Scientist: What surface does this 80-residue minibinder cover on its target, a DUF2750 domain-containing protein from Exiguobacterium?

The target sequence is: MKQEELPEGFVTLATNGSGDELGFLKDDRETIYAWWHELDELQVAALSFEAFVEVTQAESDVLETFCERVEENGLVFGLSAEQDEGWAYAPSHVEDTDVLLFFSSRELALACRVKEWADYHVIELPVELFLERWLPNMSDDELLCGLDWSSELVGFEYDPETILEYFE

The starting binder is: QSFLDYLLSKGIIYFEINLNDPEVSELFRNFFGIDEGASSEEIFRSIFESVDLEIVENEEDDELIAYRRGSRLRFRLRLR

A model of the two together, with the target as the first chain:
Amino acid sequence: MKQEELPEGFVTLATNGSGDELGFLKDDRETIYAWWHELDELQVAALSFEAFVEVTQAESDVLETFCERVEENGLVFGLSAEQDEGWAYAPSHVEDTDVLLFFSSRELALACRVKEWADYHVIELPVELFLERWLPNMSDDELLCGLDWSSELVGFEYDPETILEYFE
Amino acid sequence: QSFLDYLLSKGIIYFEINLNDPEVSELFRNFFGIDEGASSEEIFRSIFESVDLEIVENEEDDELIAYRRGSRLRFRLRLR
Repeated sequence: MKQEELPEGFVTLATNGSGDELGFLKDDRETIYAWWHELDELQVAALSFEAFVEVTQAESDVLETFCERVEENGLVFGLSAEQDEGWAYAPSHVEDTDVLLFFSSRELALACRVKEWADYHVIELPVELFLERWLPNMSDDELLCGLDWSSELVGFEYDPETILEYFE
Repeated sequence: QSFLDYLLSKGIIYFEINLNDPEVSELFRNFFGIDEGASSEEIFRSIFESVDLEIVENEEDDELIAYRRGSRLRFRLRLR
């Protein structure tokens, strides 16, 4: 049985349920550390408690920013290998399904042309088609949406219905 | 933004908040200006209701969950 070896004086703020821990040391209550149990390693995760608190709001900010830009521009951006080939997607971190990637600007989509999507090109999707065809079909297929993911190819995952509700 | 990307790259979208630890609850109370006598549940509700997350009790697992409908991000407080 594998055992965790937290440093002496570690105070756990939060855990992800898999044995990884975020916390601080009693002698340094400003720095947030991450303990990765599979690596048996302590890493600096953030330089202040405020950075940790900001995570509490991040998902709402991403959703609002994406939807506001899309509403203003009338377009959603994505990545495709060839005409009619398909939309860039990744396996979900939390469900047994796929996450289709959508971007609120051409620049954000271009930044994600890395790794297996390096040869993909940016395509445009009218917001009306996104709302009326894509999201309902994705909901029926139990697919998820990744909105404005970073160039590290990570981000929050949203139900299509949540995005539809913004535009009601 | 690199901190959020870091957490997501590690698959951290669930946060069980350790408010039952007195040092943790004190940190949150002081940061958010919450009364010294507040219980873990009162602290949790104060934090997450202020940012418009819904809070539900999951009596089966004896926990509170703060979330936004249709979102995968969860903040949890285990009541026992």

Colleague: It covers a patch of strands, including the target's Leu13, Ala14, Leu22 and Trp36, and extends to helical residues Val55 and Glu59. The binder's first helix and first strand supply much of the contact. All structures and binding outcomes here are computed estimates that await experimental testing.

Scientist: What's the binding outcome of F75L?

Colleague: A predicted reduction. Phe75, in the binder's fourth strand, has no consistent target contact, yet with leucine the complex cannot be modelled confidently. The larger ring may support the binder's fold, but the contacts don't establish that. Phe75 stays.

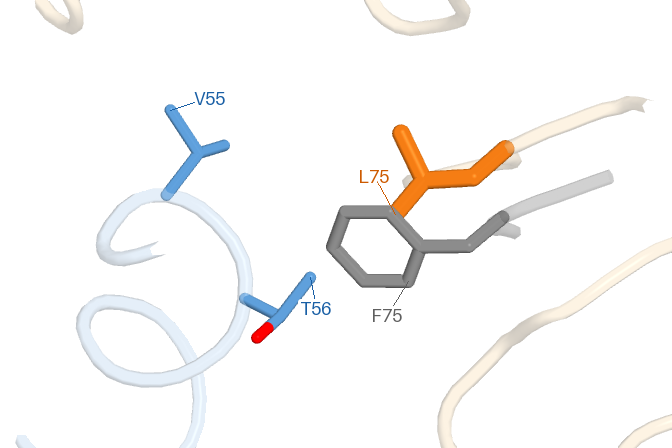
F75L is shown with target Val55 and Thr56, with the old side chain gray, the new one orange and target residues blue. Here and below, any dashes link polar atoms that lie close in one sampled model; the text follows the consensus of the predictions, so the two can differ.

Scientist: Is the L27M variant's binding stronger or weaker?

Colleague: Neither; it's predicted to be about equal. Leu27, in the binder's second helix, only grazes target Phe24, while the longer, flexible methionine rests against Phe24 and Phe49. Binder Glu23 also gains a salt bridge to target Arg29. These additions bring no clear advantage, so the starting design stands.

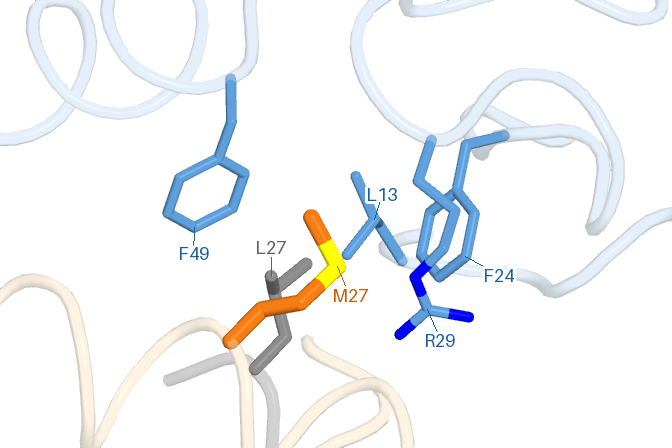
L27M is shown with target Leu13, Phe24, Arg29 and Phe49.

Scientist: What does F31W do to complex formation?

Colleague: Complex formation is predicted to be favoured. Phe31, also in the binder's second helix, has no lasting contact, whereas tryptophan lies against target Leu13, Ile32 and Phe49. Its greater reach probably lets this position engage the target, here through hydrophobic side chains. Elsewhere, binder Gln1 meets target Trp36, and binder Phe3 trades target Ala45 for Asp20 and a backbone hydrogen bond to Gln43. F31W is carried forward.

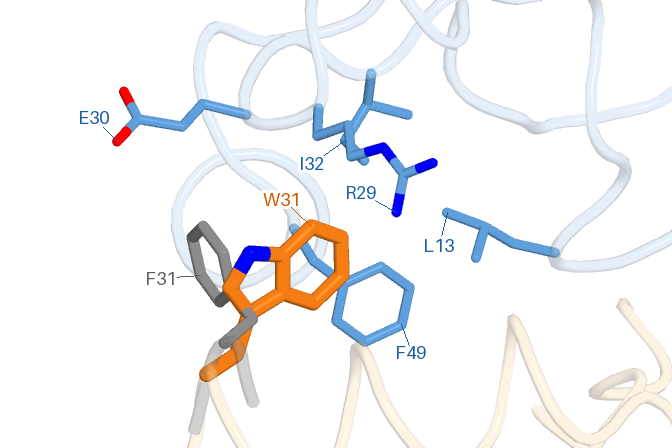
F31W is shown with target Leu13, Ile32 and Phe49, with the old binder laid onto the new pose.

Scientist: Compared with the best design so far, does Y14D improve binding?

Colleague: No, predicted binding is on a par. Tyr14, in the binder's first strand, skims target Thr15, Asn16 and Gly17, and aspartate still skims Thr15 and Asn16. The ring seems to contribute little, which would explain why a small acid can replace it. The mutation isn't kept.

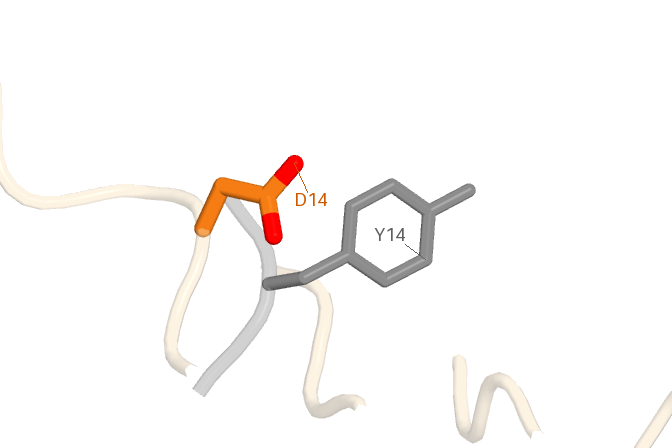
Y14D is shown with no target residue close enough to draw.

Scientist: Suppose E16W is introduced. Is binding predicted to drop?

Colleague: No, it's predicted to stay level. Glu16, in the same binder strand, forms a backbone-to-backbone hydrogen bond with target Thr15, and tryptophan preserves it. That bond uses no side-chain atoms, probably why such different residues serve equally. Glu16 remains.

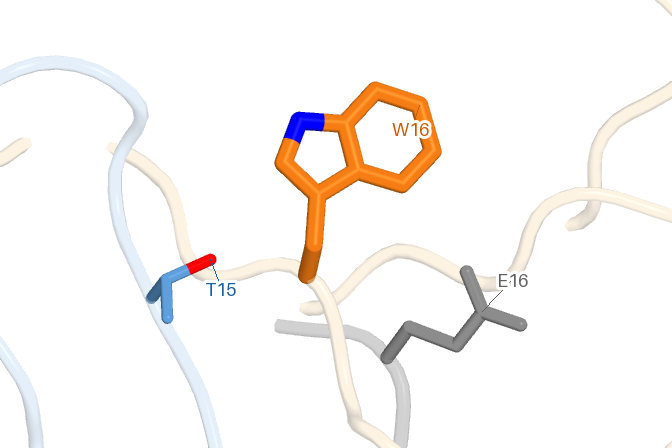
E16W is shown with target Thr15.

Scientist: Does Q1M weaken or strengthen the association?

Colleague: It does neither in the predictions. Gln1, at the binder's amino terminus, leans on target Trp36, and so does methionine. Both are long enough to lie against the ring, and removing the polar tip offers no evident benefit. Gln1 stays.

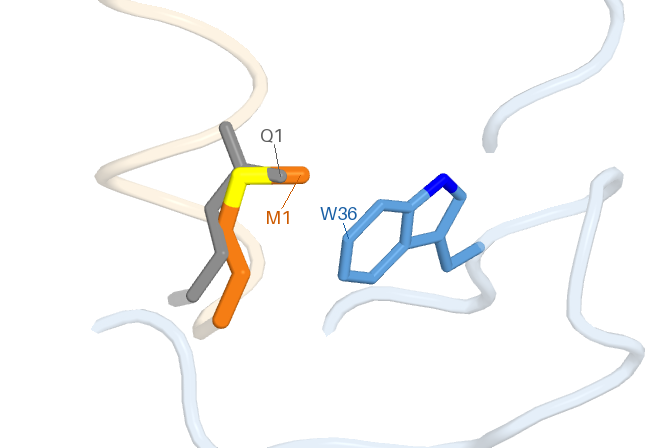
Q1M is shown with target Trp36, with the old binder laid onto the new pose.

Scientist: How does binding fare with L8F?

Colleague: No meaningful shift is predicted. In the best design so far, Leu8 of the binder's first helix just brushes target Glu59. The larger phenylalanine settles against Val55 and Glu59, while binder Gln1 loses target Trp36. The gain and loss may offset each other, and the mutation is left out.

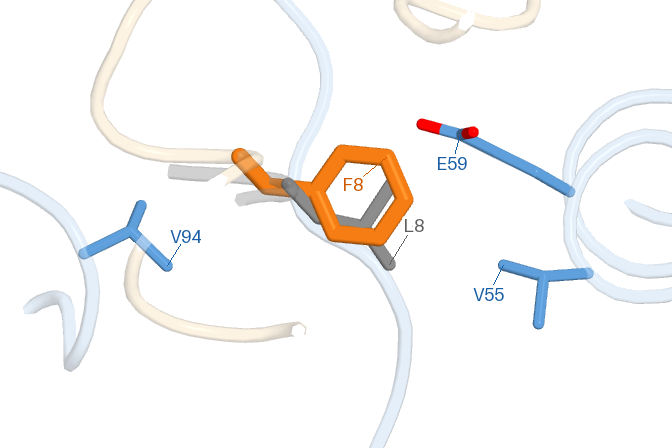
L8F is shown with target Val55, Glu59 and Val94.

Scientist: Which word fits the R69E variant's binding, stronger or weaker?

Colleague: Weaker, by prediction. Arg69, in a binder loop, has a backbone hydrogen bond to target Ser60, which survives the mutation. The target is rich in acidic residues, so swapping a positive charge for a negative one may cause repulsion. Contacts also shift at binder Gln1 and Phe3, but they do so with Y14D too, making charge the likelier explanation. Arg69 is retained.

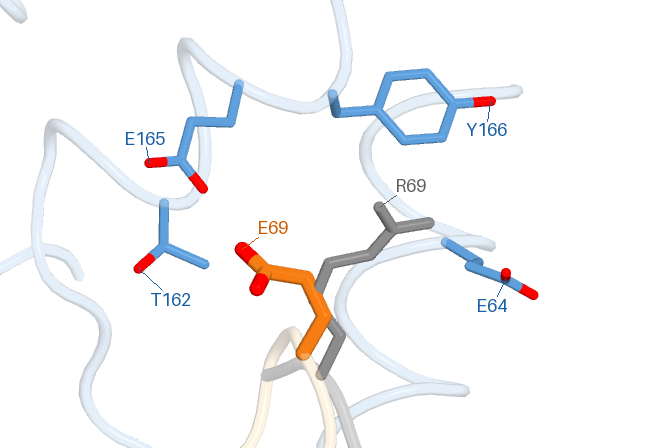
R69E is shown with target Glu64, Thr162, Glu165 and Tyr166.

Scientist: What is the prediction for complex formation with S9E?

Colleague: It's expected to be unaffected. Ser9, in the binder's first helix, has only a glancing contact with target Val94, and glutamate finds no regular partner. Added negative charge appears tolerable at this peripheral spot. The best design so far still carries F31W alone.

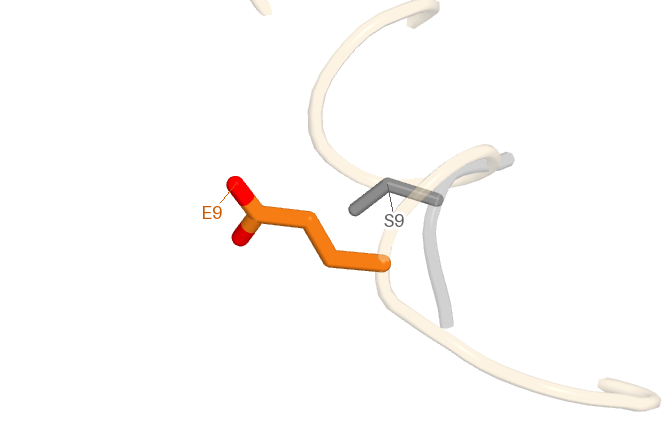
S9E is shown with the old binder laid onto the new pose and no target residue close enough to draw.

Scientist: Does the F3D variant bind better than that design?

Colleague: No, computed binding is comparable. Phe3, in the binder's first helix, sits against target Asp20, Ala34 and Trp36, with a backbone hydrogen bond to Gln43. Aspartate only grazes Trp36, Gln43, Val44 and Ala45. However, binder Leu7 now meets target Trp36, and binder Lys10 forms a salt bridge with target Glu38, so the rest of the helix may compensate. Phe3 stays.

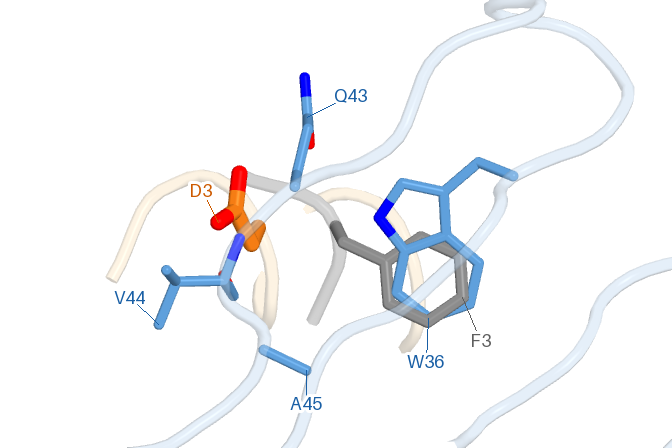
F3D is shown with target Trp36, Gln43, Val44 and Ala45, with the old binder laid onto the new pose.

Scientist: If F15Q is introduced, is binding expected to drop?

Colleague: Yes, it's predicted to drop sharply. Phe15, in the binder's first strand, nestles against target Ala14, Thr15, Asn16 and Leu22. With glutamine, no reliable bound arrangement emerges. The ring probably anchors the strand by burying a broad, flat surface that a flexible polar amide cannot supply. Phe15 is kept.

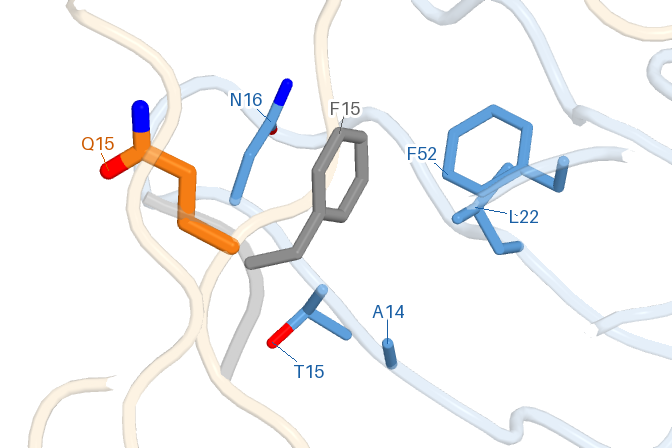
F15Q is shown with target Ala14, Thr15, Asn16, Leu22 and Phe52, with the variant laid onto the earlier design's pose.

Scientist: Does F15Y strengthen the association or weaken it?

Colleague: Neither, as modelled. The binder shifts, and its tyrosine lies along target Thr12, Leu13 and Ala14, whereas phenylalanine reaches Ala14 through Asn16 and Leu22. Together with F15Q, this suggests that an aromatic ring matters here, though the added hydroxyl may need a different seating. The mutation isn't adopted.

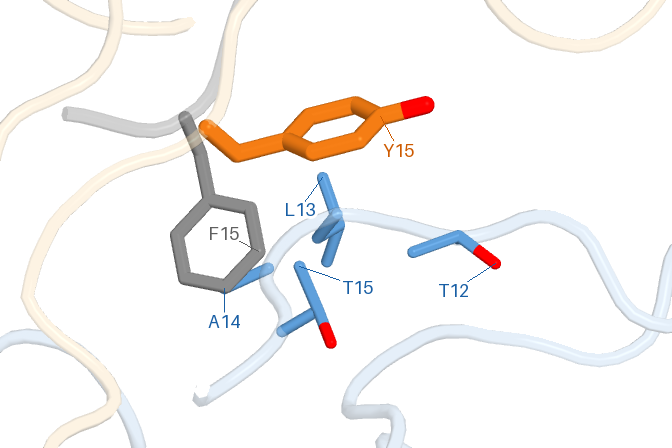
F15Y is shown with target Thr12, Leu13, Ala14 and Thr15, with the old binder laid onto the new pose.

Scientist: What's the outcome for binding with E54Y?

Colleague: No appreciable change is predicted. Position 54, in the binder's second strand, makes no sustained target contact as either glutamate or tyrosine, so the new ring apparently has nothing to engage. Glu54 remains.

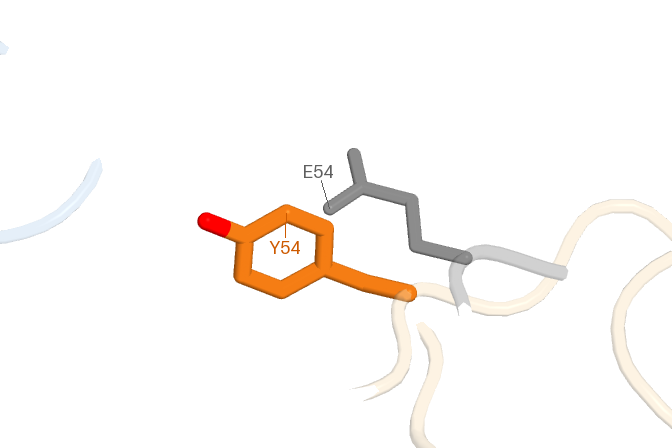
E54Y is shown with no target residue close enough to draw.

Scientist: And with L27Y, is binding stronger or weaker?

Colleague: Stronger, according to the prediction. In the best design so far, Leu27 of the binder's second helix rests on target Phe24 and Arg29. Tyrosine keeps those, adds Leu13 and hydrogen-bonds to the Arg29 backbone. A ring with a polar tip may suit this partly hydrophobic, partly polar site in a way methionine doesn't, although the L27M variant also lacks F31W.

The surroundings adjust too. Binder Trp31 leaves target Leu13 and gains Glu30, while binder Leu53 and Arg68 pick up target Gln57, so the benefit may be spread out. L27Y is carried forward with F31W.

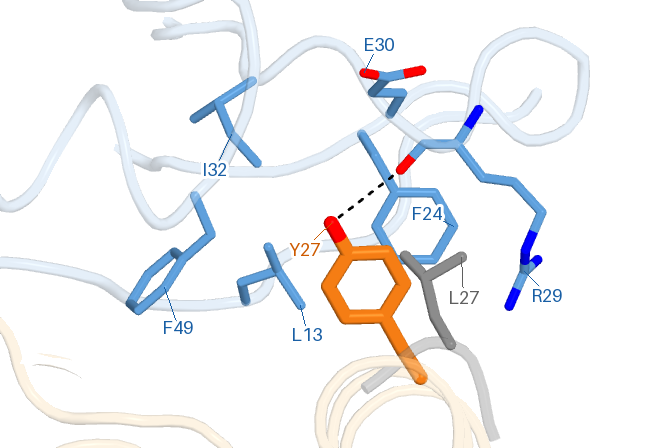
L27Y is shown with target Leu13, Phe24, Arg29, Glu30, Ile32 and Phe49.

Scientist: How does W31R affect complex formation?

Colleague: It's predicted to favour it. With Tyr27 in the binder's second helix, nearby Trp31 lies against target Glu30 and Glu50 and hydrogen-bonds to Glu50. Its partners are now acidic. Arginine forms salt bridges with them and still rests against Glu50, so it plausibly keeps tryptophan's reach while adding a complementary charge. Binder Tyr27 loses its hydrogen bond to target Arg29, suggesting that bond is dispensable here. Arg31 joins Tyr27 in the best design so far.

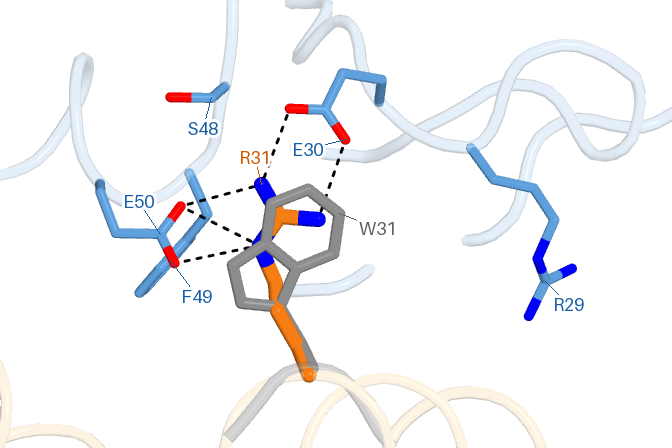
W31R is shown with target Arg29, Glu30, Phe49 and Glu50, with the old binder laid onto the new pose.

Scientist: Against that design, does I17G improve binding?

Colleague: No, predicted binding declines. Ile17, in the binder's first strand, only brushes target Leu13 and Ala14, and glycine holds no contact. The binder shifts, and its Leu4 loses target Phe52 and gains Phe156. Beta-branched isoleucine favours a strand, whereas glycine is very flexible, so the cost may come from loosening the segment that carries binder Phe15. Ile17 stays.

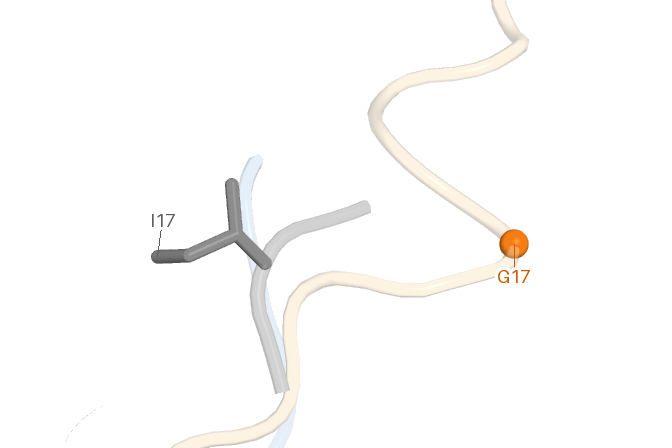
I17G is shown with the old binder laid onto the new pose and no target residue close enough to draw.

Scientist: Which design ranks best overall?

Colleague: The one with Tyr27 and Arg31, which is predicted to bind far better than the start and has a confidently modelled interface.

Its sequence is: QSFLDYLLSKGIIYFEINLNDPEVSEYFRNRFGIDEGASSEEIFRSIFESVDLEIVENEEDDELIAYRRGSRLRFRLRLR

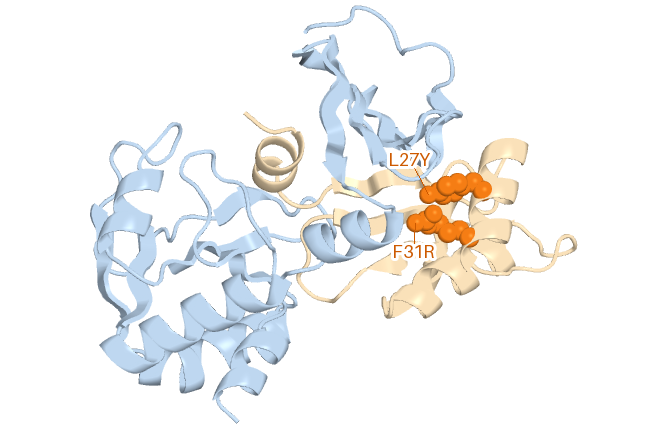
The whole final complex is shown with the target pale blue, the binder pale orange and the side chains that differ from the start as orange spheres.

Scientist: So what does this target want from a binder?

Colleague: The predictions favour an aromatic ring at binder position 15, on a strand whose backbone pairs with target Thr15. In the binder's second helix, they favour tyrosine at 27 against target Leu13 and Phe24 and, alongside it, arginine at 31 to pair with target Glu30 and Glu50.

Hydrophobic contacts surround these positions in the final model. Binder Phe28, Phe32, Ile47 and Phe48 gather around target Phe49, though no variant tests them, and binder Phe75 now lies on target Phe52 and Val53. Binder positions 1, 3, 8, 9, 14, 16 and 54 tolerate the mutations tried without a predicted gain.

The predictions argue against replacing the binder's ring at 15 with a polar amide, shrinking Phe75 to leucine, putting glycine in the strand at 17, or making position 69 acidic.